# Editing an antibody against a bacterial HxlR-type protein

The target is a bacterial HTH hxlR-type domain-containing protein, whose residues appear without a prefix: METQILPECPVETTLSLISNRWKVLIIRDLLTGKKRFGELKNSIGNISQKVLTSNLKDMKEAGLITRTVYAEVPPRVEYELTEMGLSLNTVLEAMVVWGKEYKKKQI

The starting antibody Fv, with heavy (H:) and light (L:) chains each numbered sequentially: VH: QVQLQESGPGLVKPSQTLSLTCSFSGFSFDNSFERVGWIRQPSGKGLEWLAYIFYNDVSGYNPSLKSRLTISKDTSKNQVSLKITSVTAADTAVYFCAREELPSKAYWGQGTLVTVSS VL: DIQMTQSTSSLSASVGDRVTITCRASQRVGLMLAWYQQKPGKAVKLLIYYAKSLASGVPSRFSGSGSGTDYTLTISSLQQEDFATYFCQQHSSLPYTFGQGTKLEIK

The two are predicted to dock like this:
């Protein structure tokens, strides 16, 4: 049985968790509260149901989000960031600061 | 430095449409994390969230007011606008716009008073 | 809708006092809670995000705690400039909602 093996380098570990634009946009939406699948799909735009489902599964397995099913008719399913997922806020802050400076200096 | 400034009519008559504009500087409305929202505060009361809009025009509204609200943006002018139709005295409030890049980076304007009175 | 209750509408204290302002949510909001400071004629200022993280530029005498439905904002040694109204706000689910506010009066 294989277990998930994290990269030895801490920077590579962080990158593996936010490796594509879809995961970044899911984090963006969930940083401001819990959302249903349809709300995420609409907010992200131009994402297929299959791709969104796959990214949510990856993030759940990584411990960044939880998926909660409420027993209603029809069932209500919500996604939210874990405390570990919320702690990515500081990483994103640093990325925004650095990215803005890089763009300003593109001469 | 991030700056936001609300502008509006000051006084509006019942049943008319209230139009508000948020003008901003010190950031570009050009990345996926940026959103601008509207919040209001009736005199002596708490704050009420109204709406937000992302740079890609995805928006959200307070459900209790959704049928009367429209939020929009003009990126070339660095402006976000809010319209509230069919106003009543209950819409009298100080209206704030706020910009949020991340939950840790929220900036508010100083607010503009709108009075709905016949 | 999630109701946010600040049981104290007005609080008087002296410079140097330790002040605690409380906020209760009608449902679990986890860490999706912010504290704001409002002064007449000035822009509302973010103090605390994610219930307990200090916003940039905010004095270290401010702190937040809580992680379920019960939250506190603490000012460890009250200063003259801390005369203001303080609001909690949840962003766990739409519509985002605020407490009624606690007006802090310095005597």
């Amino acid at each position: 049985m294989e277990t998930q093996i994290l990269p030895e380098c801490p920077v590579e570990t962080t990158l593996s968790l936010i490796s594509n634009r879809w995961k970044v946009l899911i984090i963006r939406d969930l940083l401001t509260g819990k959302k249903r699948f349809g709300e995420l799909k609409n907010s992200i735009g131009n994402i297929s149901q299959k791709v969104l489902t796959s990214n949510l599964k990856d993030m759940k397995e990584a411990g960044l989000i939880t998926r909660t099913v409420y027993a209603e008719v029809p069932p209500r399913v919500e996604y939210e960031l874990t405390e570990m997922g919320l702690s990515l806020n500081t990483v994103l802050e640093a990325m925004v600061v650095w990215g803005k400076e890089y763009k300003k200096k593109q001469i | 430095q991030v700056q936001l400034q609300e502008s509006g009519p000051g006084l509006v008559k019942p049943s008319q449409t209230l139009s508000l504009t948020c003008s901003f500087s010190g950031f570009s409305f050009d990345n996926s994390f940026e959103r601008v929202g509207w919040i209001r505060q009736p005199s002596g009361k708490g704050l009420e969230w109204l709406a937000y809009i992302f740079y890609n025009d995805v928006s959200g509204y307070n459900p209790s007011l959704k049928s009367r609200l429209t939020i929009s943006k003009d990126t070339s002018k660095n402006q976000v606008s809010l319209k509230i139709t069919s106003v009543t005295a209950a819409d009298t409030a100080v209206y704030f716009c706020a910009r949020e890049e991340l939950p840790s980076k929220a900036y508010w304007g100083q607010g503009t008073l709108v009075t709905v009175s016949s | 809708d999630i109701q946010m209750t600040q049981s104290t509408s007005s609080l008087s204290a002296s410079v140097g006092d330790r002040v605690t302002i409380t906020c209760r949510a009608s449902q679990r909001v986890g860490l999706m809670l912010a504290w704001y400071q409002q002064k007449p004629g000035k822009a509302v200022k973010l103090l605390i995000y994610y219930a307990k993280s200090l916003a940039s530029g905010v004095p270290s005498r401010f702190s937040g705690s809580g992680s379920g439905t019960d939250y506190t904002l603490t000012i460890s040694s009250l200063q003259q400039e801390d005369f203001a109204t303080y609001f909690c706000q949840q962003h766990s689910s739409l519509p985002y909602t605020f407490g009624q506010g606690t007006k802090l009066e310095i005597k």

Every structure and every effect on binding described here is a computed prediction, not a measurement.

## The CDR3 loops and their neighbours

Q: H:Lys105 rests against Glu93, and L:Met32 against Leu86. Is predicted binding worse or better with threonine in place of H:Lys105 and leucine in place of L:Met32?

A: Far worse, so the starting design remains the reference, our best so far. The mutant cannot be placed reliably on the target. Losing a positive charge beside Glu93 may matter, but the two edits are not separated.

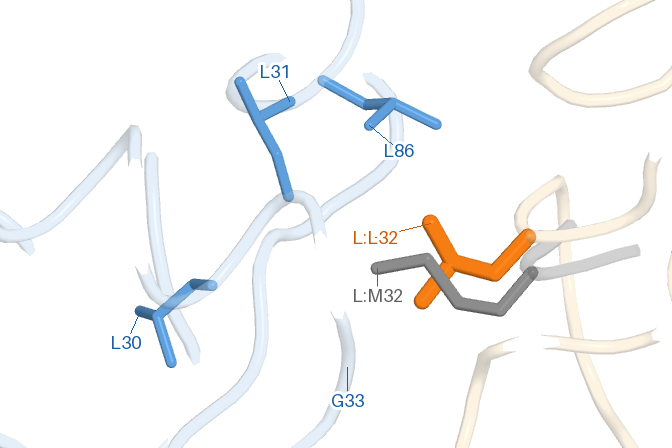
Leucine in place of L:Met32 near Leu31 and Leu86, with the old side chain gray, the new one orange and target residues blue. Throughout, dashed lines are the polar contacts of just the one model drawn; some don't hold up in repeat predictions, and the text doesn't count them.

Q: H:Arg99 sits near the similarly charged Lys100, and L:Tyr96 hydrogen-bonds to the Thr32 backbone. Are leucine in place of H:Arg99 and threonine in place of L:Tyr96 bad news for binding?

A: Neither good nor bad, as predicted, and the reference stays. Neither new residue keeps a steady contact, while L:Met32 gains one with Leu31. Relief of repulsion may offset the lost bond.

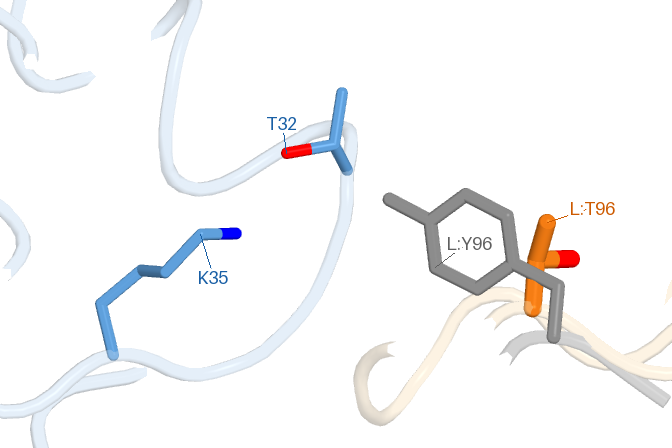
Threonine in place of L:Tyr96, with Thr32 and Lys35.

Q: H:Ser104 hydrogen-bonds to Asn89 and Glu93, and L:Tyr96 to the Thr32 backbone. Is complex formation favoured or disfavoured by tyrosine in place of H:Ser104 and glutamine in place of L:Tyr96?

A: Strongly disfavoured in the prediction, with no dependable pose. The previous mutant tolerates losing L:Tyr96, so suspicion falls on a bulky ring crowding the serine's site.

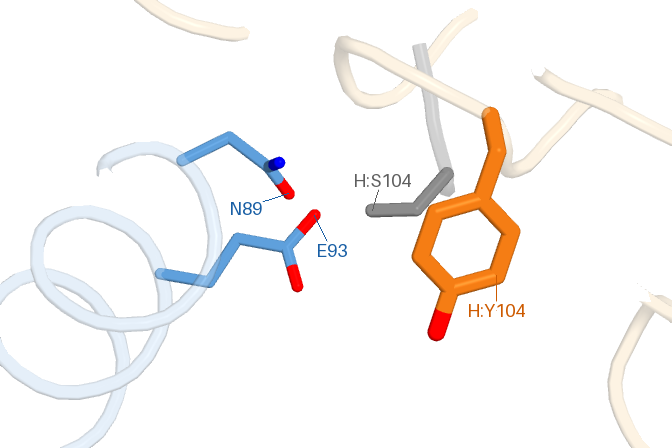
Tyrosine in place of H:Ser104, with Asn89 and Glu93.

Q: H:Ser32 grazes Leu25 and Arg28, L:His91 skims Leu31 through Gly33, and L:Ser92 bonds backbone to backbone with Lys34. Should we expect to keep, gain or lose binding with glycine in place of H:Ser32, serine in place of L:His91 and aspartate in place of L:Ser92?

A: Likely to keep it, and the reference stands. H:Gly32 bonds to Arg28 through its backbone, and L:Ser91 stays marginal. L:Asp92 adds a salt bridge to Lys34 but approaches the acidic Glu80, while L:Tyr50 loses its bond to Asn89. Gains and costs may cancel.

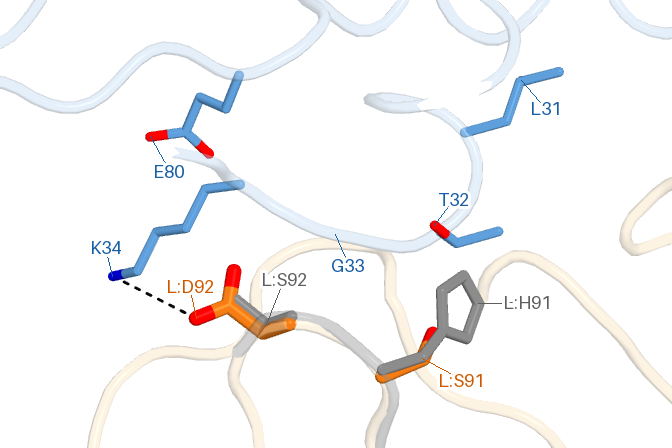
Aspartate in place of L:Ser92 and serine in place of L:His91, with Thr32, Gly33, Lys34 and Glu80.

Q: H:Ser104 bonds to Asn89 and Glu93, and L:Ser92 to the Lys34 backbone. Is modelled binding worse or better with glutamate in place of H:Ser104 and aspartate in place of L:Ser92?

A: Worse. H:Glu104 still bonds to Asn89 but presses its negative charge against Glu93. H:Leu102 loses Leu92, and L:Tyr50 its Asn89 bond. L:Asp92 makes the same contacts as in the previous, neutral mutant, so repulsion from Glu93 is the likelier cause.

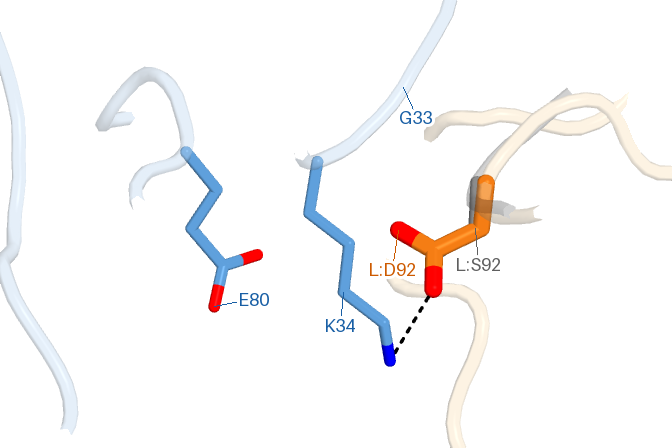
Aspartate in place of L:Ser92, with Gly33, Lys34 and Glu80.

## Around Arg28 and Leu31

Q: H:Phe54 lies against Arg28, L:Lys52 pairs with Glu83, and L:Ser92 bonds to the Lys34 backbone. Are serine in place of H:Phe54, glutamate in place of L:Lys52 and glycine in place of L:Ser92 bad news for binding?

A: Yes, very bad news in the prediction, and no trustworthy pose emerges. Lost aromatic packing, an acid facing Glu83 and a floppier loop could each contribute.

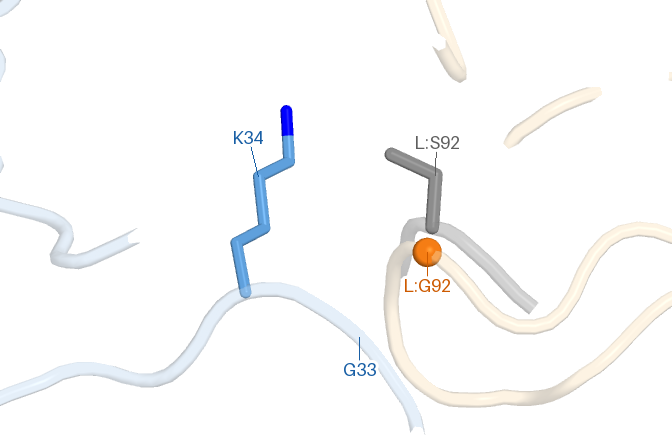
Glycine in place of L:Ser92, with Gly33 and Lys34.

Q: H:Phe33 nestles among Val24, Arg28, Leu31 and Leu92. H:Glu101 touches Val96 and pairs with Lys100, while L:Tyr50 touches Leu86 and bonds to Asn89. Is the complex favoured or disfavoured by arginine in place of H:Phe33, tryptophan in place of H:Glu101 and threonine in place of L:Tyr50?

A: Heavily disfavoured, as modelled, with a pose too uncertain to read. Putting a charge into a largely hydrophobic patch is plausibly costly, as is removing a salt bridge and the tyrosine ring.

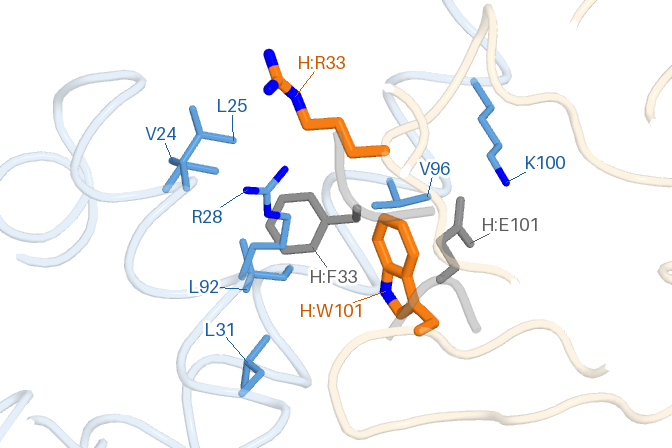
Arginine in place of H:Phe33 and tryptophan in place of H:Glu101, laid onto the reference pose near Val24, Arg28, Leu92 and Lys100.

Q: H:Ser32 only brushes Leu25 and Arg28, and H:Arg99 lies near Lys100. Is a mutant with leucine in place of H:Ser32 and lysine in place of H:Arg99 expected to keep, gain or lose binding?

A: Likely to gain, and it becomes the reference. H:Leu32 packs against Val24, Leu25 and Arg28, H:Lys99 has no lasting contact, and L:Met32 reaches Leu31. Both added hydrophobic packing and reduced repulsion may help.

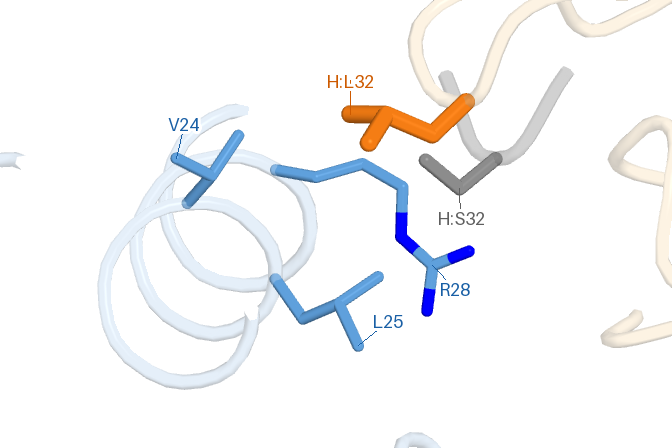
Leucine in place of H:Ser32, with Val24, Leu25 and Arg28.

Q: In this reference, H:Asn56 hydrogen-bonds to Arg28, and L:His91 to the Leu31 backbone. Is predicted binding worse or better with aspartate in place of H:Asn56 and serine in place of L:His91?

A: Better, and both edits carry forward. H:Asp56 forms a salt bridge with Arg28, while L:Ser91 merely skims Thr32 and Gly33. H:Tyr52 now meets Thr32, and H:Leu32 trades its Val24 and Arg28 packing for a backbone bond to Arg28. The new charge pair plausibly outweighs the histidine's lost bond, though neither edit is tested alone.

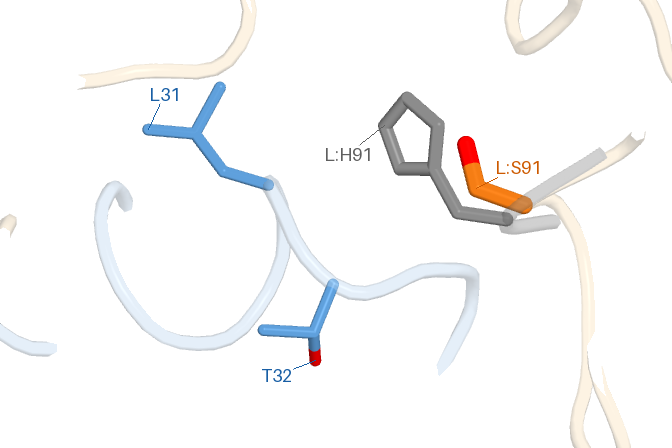
Serine in place of L:His91, with Leu31 and Thr32.

Q: H:Lys99 has no stable partner, H:Pro103 touches Leu31, and H:Ser104 bonds to Asn89 and Glu93. Are arginine in place of H:Lys99, asparagine in place of H:Pro103 and threonine in place of H:Ser104 bad news for binding?

A: No, the prediction is good news, and all three enter the reference. H:Asn103 bonds to the Leu31 backbone. H:Thr104 keeps the Glu93 bond and leans on Asn89, which L:Tyr50 releases. H:Arg99 makes no steady contact, so the other two edits seem the likelier contributors.

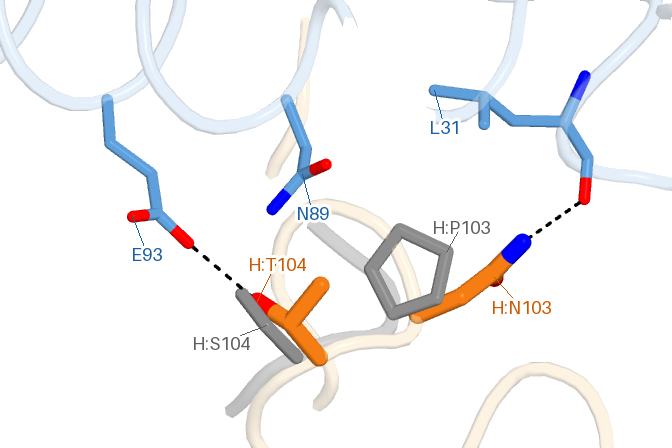
Threonine in place of H:Ser104 and asparagine in place of H:Pro103, with Leu31, Asn89 and Glu93.

## The CDR1 loops against the helices

Q: H:Phe33 contacts Val24, Arg28, Leu31 and Leu92, L:Ser91 grazes Thr32 and Gly33, and L:Tyr96 touches Thr32 and bonds to its backbone. Is the complex favoured or disfavoured by leucine in place of H:Phe33, arginine in place of L:Ser91 and tryptophan in place of L:Tyr96?

A: Neither; predicted formation is about the same, and the reference holds. H:Leu33 retains Arg28 and Leu92, L:Trp96 preserves the Thr32 interactions, and L:Arg91 hardly engages. L:Lys52 loses its salt bridge. Keeping hydrophobic bulk at the contact sites may be enough.

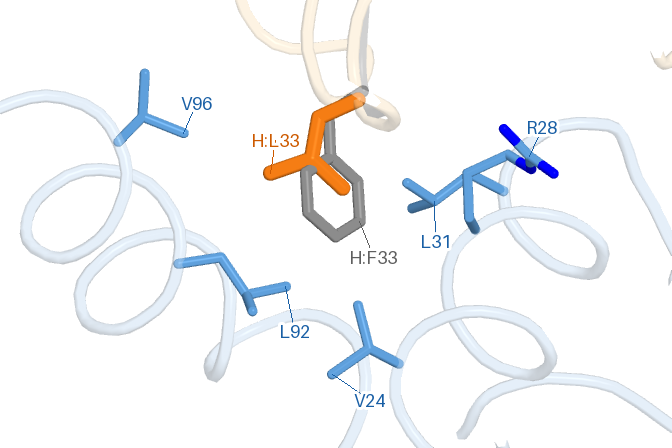
Leucine in place of H:Phe33, with Val24, Arg28, Leu31 and Leu92.

Q: H:Leu32 touches Leu25 and bonds through its backbone to Arg28, while H:Asn103 bonds to the Leu31 backbone. Should we expect to keep, gain or lose binding with aspartate in place of H:Leu32 and leucine in place of H:Asn103?

A: Likely to lose it. H:Asp32 keeps the same contacts, H:Leu103 touches Leu31 without the bond, and H:Tyr52 loses a bond to Thr32. The missing hydrogen bonds, or a charge against greasy Leu25, could explain the drop.

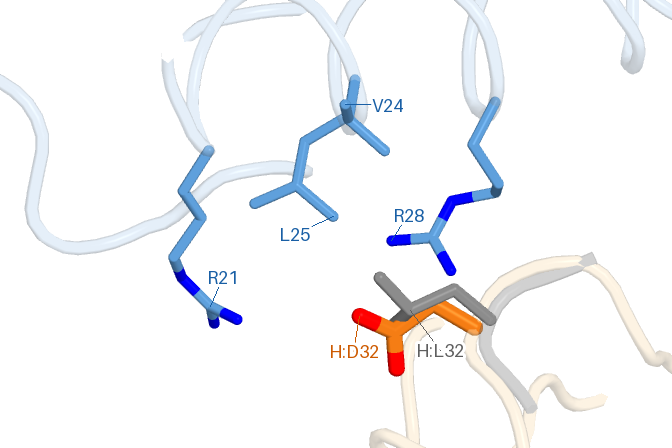
Aspartate in place of H:Leu32, with Arg21, Leu25 and Arg28.

Q: H:Phe33 sits among Val24, Arg28, Leu31 and Leu92, and L:Met32 on Leu86. Is computed binding worse or better with tyrosine in place of H:Phe33 and leucine in place of L:Met32?

A: Neither; it is essentially unchanged, so the reference stays. H:Tyr33 adds a bond to the Val24 backbone and touches Ile27, L:Leu32 keeps Leu86, and L:Tyr50 regains contact with Asn89. The new bond may only repay the cost of stripping water from the hydroxyl.

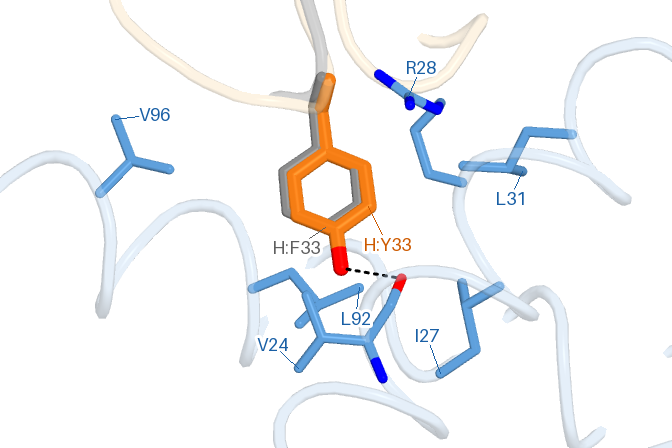
Tyrosine in place of H:Phe33, with Val24, Ile27, Arg28, Leu31 and Leu92.

Q: H:Thr104 leans on Asn89 and bonds to Glu93, while L:Met32 touches Leu86. Are serine in place of H:Thr104 and valine in place of L:Met32 bad news for binding?

A: Yes, the prediction is bad news. H:Ser104 loses the Glu93 bond and scarcely reaches Asn89, although L:Tyr50 bonds to Asn89 again. L:Val32 still meets Leu86, which points toward the serine without clearing the shorter valine.

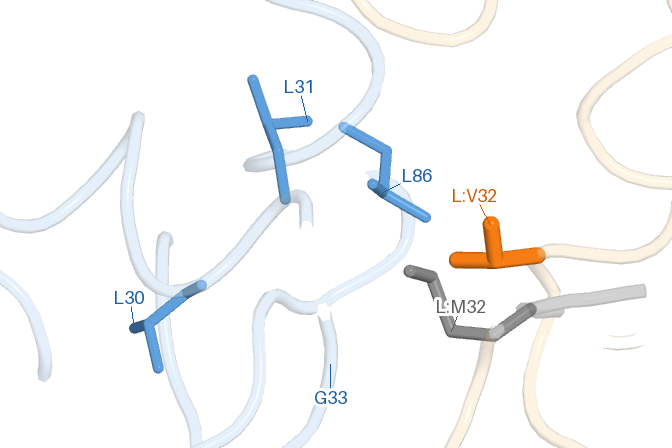
Valine in place of L:Met32, with Leu30, Leu31 and Leu86.

## The rim of the interface and the Thr32 region

Q: H:Leu32 contacts Leu25 and Arg28, and the framework residue L:Tyr49 brushes Asn89. Is the complex favoured or disfavoured by tyrosine in place of H:Leu32 and histidine in place of L:Tyr49?

A: Neither, as modelled, and the edits are left behind. H:Tyr32 keeps leucine's contacts and adds a hydrogen bond to Arg21, while L:His49 has no steady partner. The extra bond may be worth little if water competes for it.

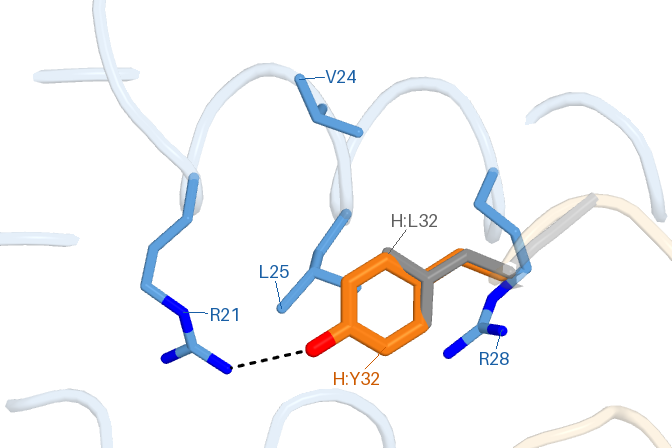
Tyrosine in place of H:Leu32, with Arg21, Leu25 and Arg28.

Q: H:Asn31 touches Val96, L:Lys52 pairs with Glu83, and L:Ser91 skims Thr32 and Gly33. Is a mutant with aspartate in place of H:Asn31, tyrosine in place of L:Lys52 and arginine in place of L:Ser91 expected to keep, gain or lose binding?

A: Likely to keep it, leaving the reference unchanged. H:Asp31 pairs with Lys100, L:Tyr52 gives up Glu83, L:Arg91 stays peripheral, and L:Ser93 settles against Lys34. One salt bridge may simply replace another.

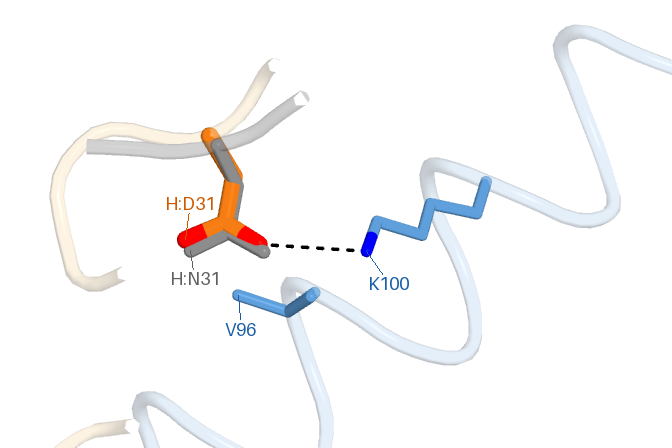
Aspartate in place of H:Asn31, with Val96 and Lys100.

Q: L:Ser93 grazes Lys34, and L:Tyr96 touches Thr32 and bonds to its backbone. Is predicted binding worse or better with tyrosine in place of L:Ser93 and phenylalanine in place of L:Tyr96?

A: Neither, so the reference stands. L:Tyr93 lies against Lys34 and Glu78 and bonds to Arg76 and Glu78, while L:Ser91 gains a backbone bond with Gly33. L:Phe96 touches Thr32 without the bond, and H:Phe33 loses Leu31, perhaps cancelling those gains.

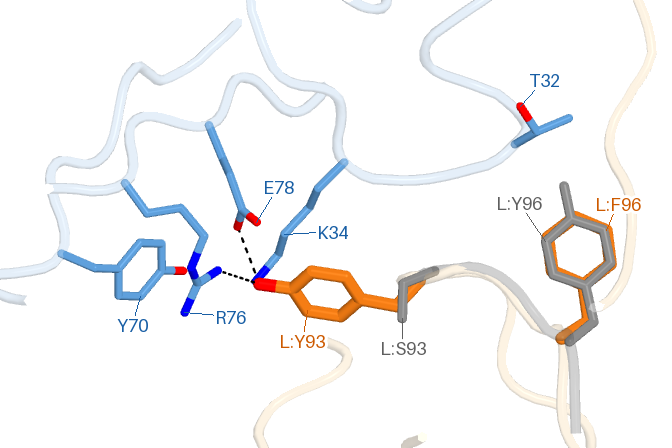
Tyrosine in place of L:Ser93 and phenylalanine in place of L:Tyr96, with Thr32, Lys34, Arg76 and Glu78.

Q: H:Phe54 covers Arg28 and Thr32, and H:Asn103 bonds to the Leu31 backbone. Are valine in place of H:Phe54 and isoleucine in place of H:Asn103 bad news for binding?

A: Yes, the predicted loss is large. H:Val54 hardly reaches Arg28, and H:Ile103 only brushes Leu31. Arg28 also loses its bond with H:Leu32 and its contact with H:Val58. Removing both ring and amide probably loosens the grip on this helix.

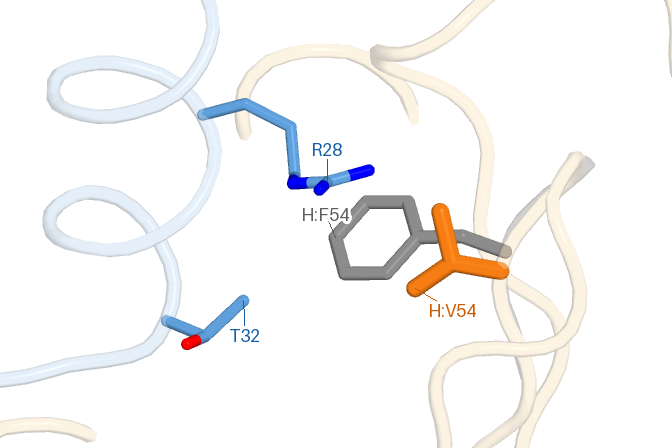
Valine in place of H:Phe54, with Arg28 and Thr32.

## The whole interface

The best design, predicted to bind far better than the start, is: VH: QVQLQESGPGLVKPSQTLSLTCSFSGFSFDNLFERVGWIRQPSGKGLEWLAYIFYDDVSGYNPSLKSRLTISKDTSKNQVSLKITSVTAADTAVYFCAREELNTKAYWGQGTLVTVSS VL: DIQMTQSTSSLSASVGDRVTITCRASQRVGLMLAWYQQKPGKAVKLLIYYAKSLASGVPSRFSGSGSGTDYTLTISSLQQEDFATYFCQQSSSLPYTFGQGTKLEIK

It differs from the start by H:Leu32, H:Asp56, H:Asn103, H:Thr104 and L:Ser91, with H:Arg99 restored.

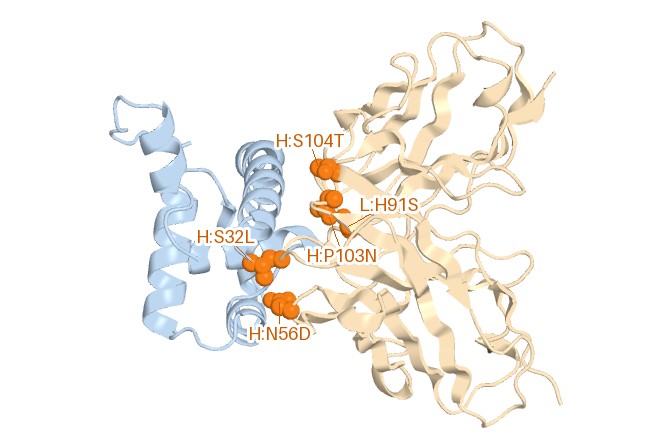
The final complex, with the target pale blue, the binder pale orange and side chains that differ from the start as orange spheres.

The predictions favour a binder that surrounds Arg28, with an aromatic ring at H:54, an acid at H:56 and a large uncharged residue at H:32 that also covers Leu25. H:33 suits a hydrophobic side chain reaching Leu92, whether phenylalanine, tyrosine or leucine. In CDR-H3, they favour asparagine at H:103 to bond with the Leu31 backbone, and a compact threonine at H:104 to meet Asn89 and Glu93.

The light chain supplies hydrophobic cover for Leu86, through L:Leu31, L:Met32 and L:Tyr50, and a backbone bond from L:92 to Lys34. Its CDR3 accepts varied side chains, though extra contacts there bring no clear predicted gain.

The predictions argue against bulk or negative charge at H:104, a small residue at H:54, leucine or isoleucine at H:103, aspartate at H:32, arginine at H:33 and the loss of H:Lys105. Each of these preferences is inferred from mutants that carry several edits at once.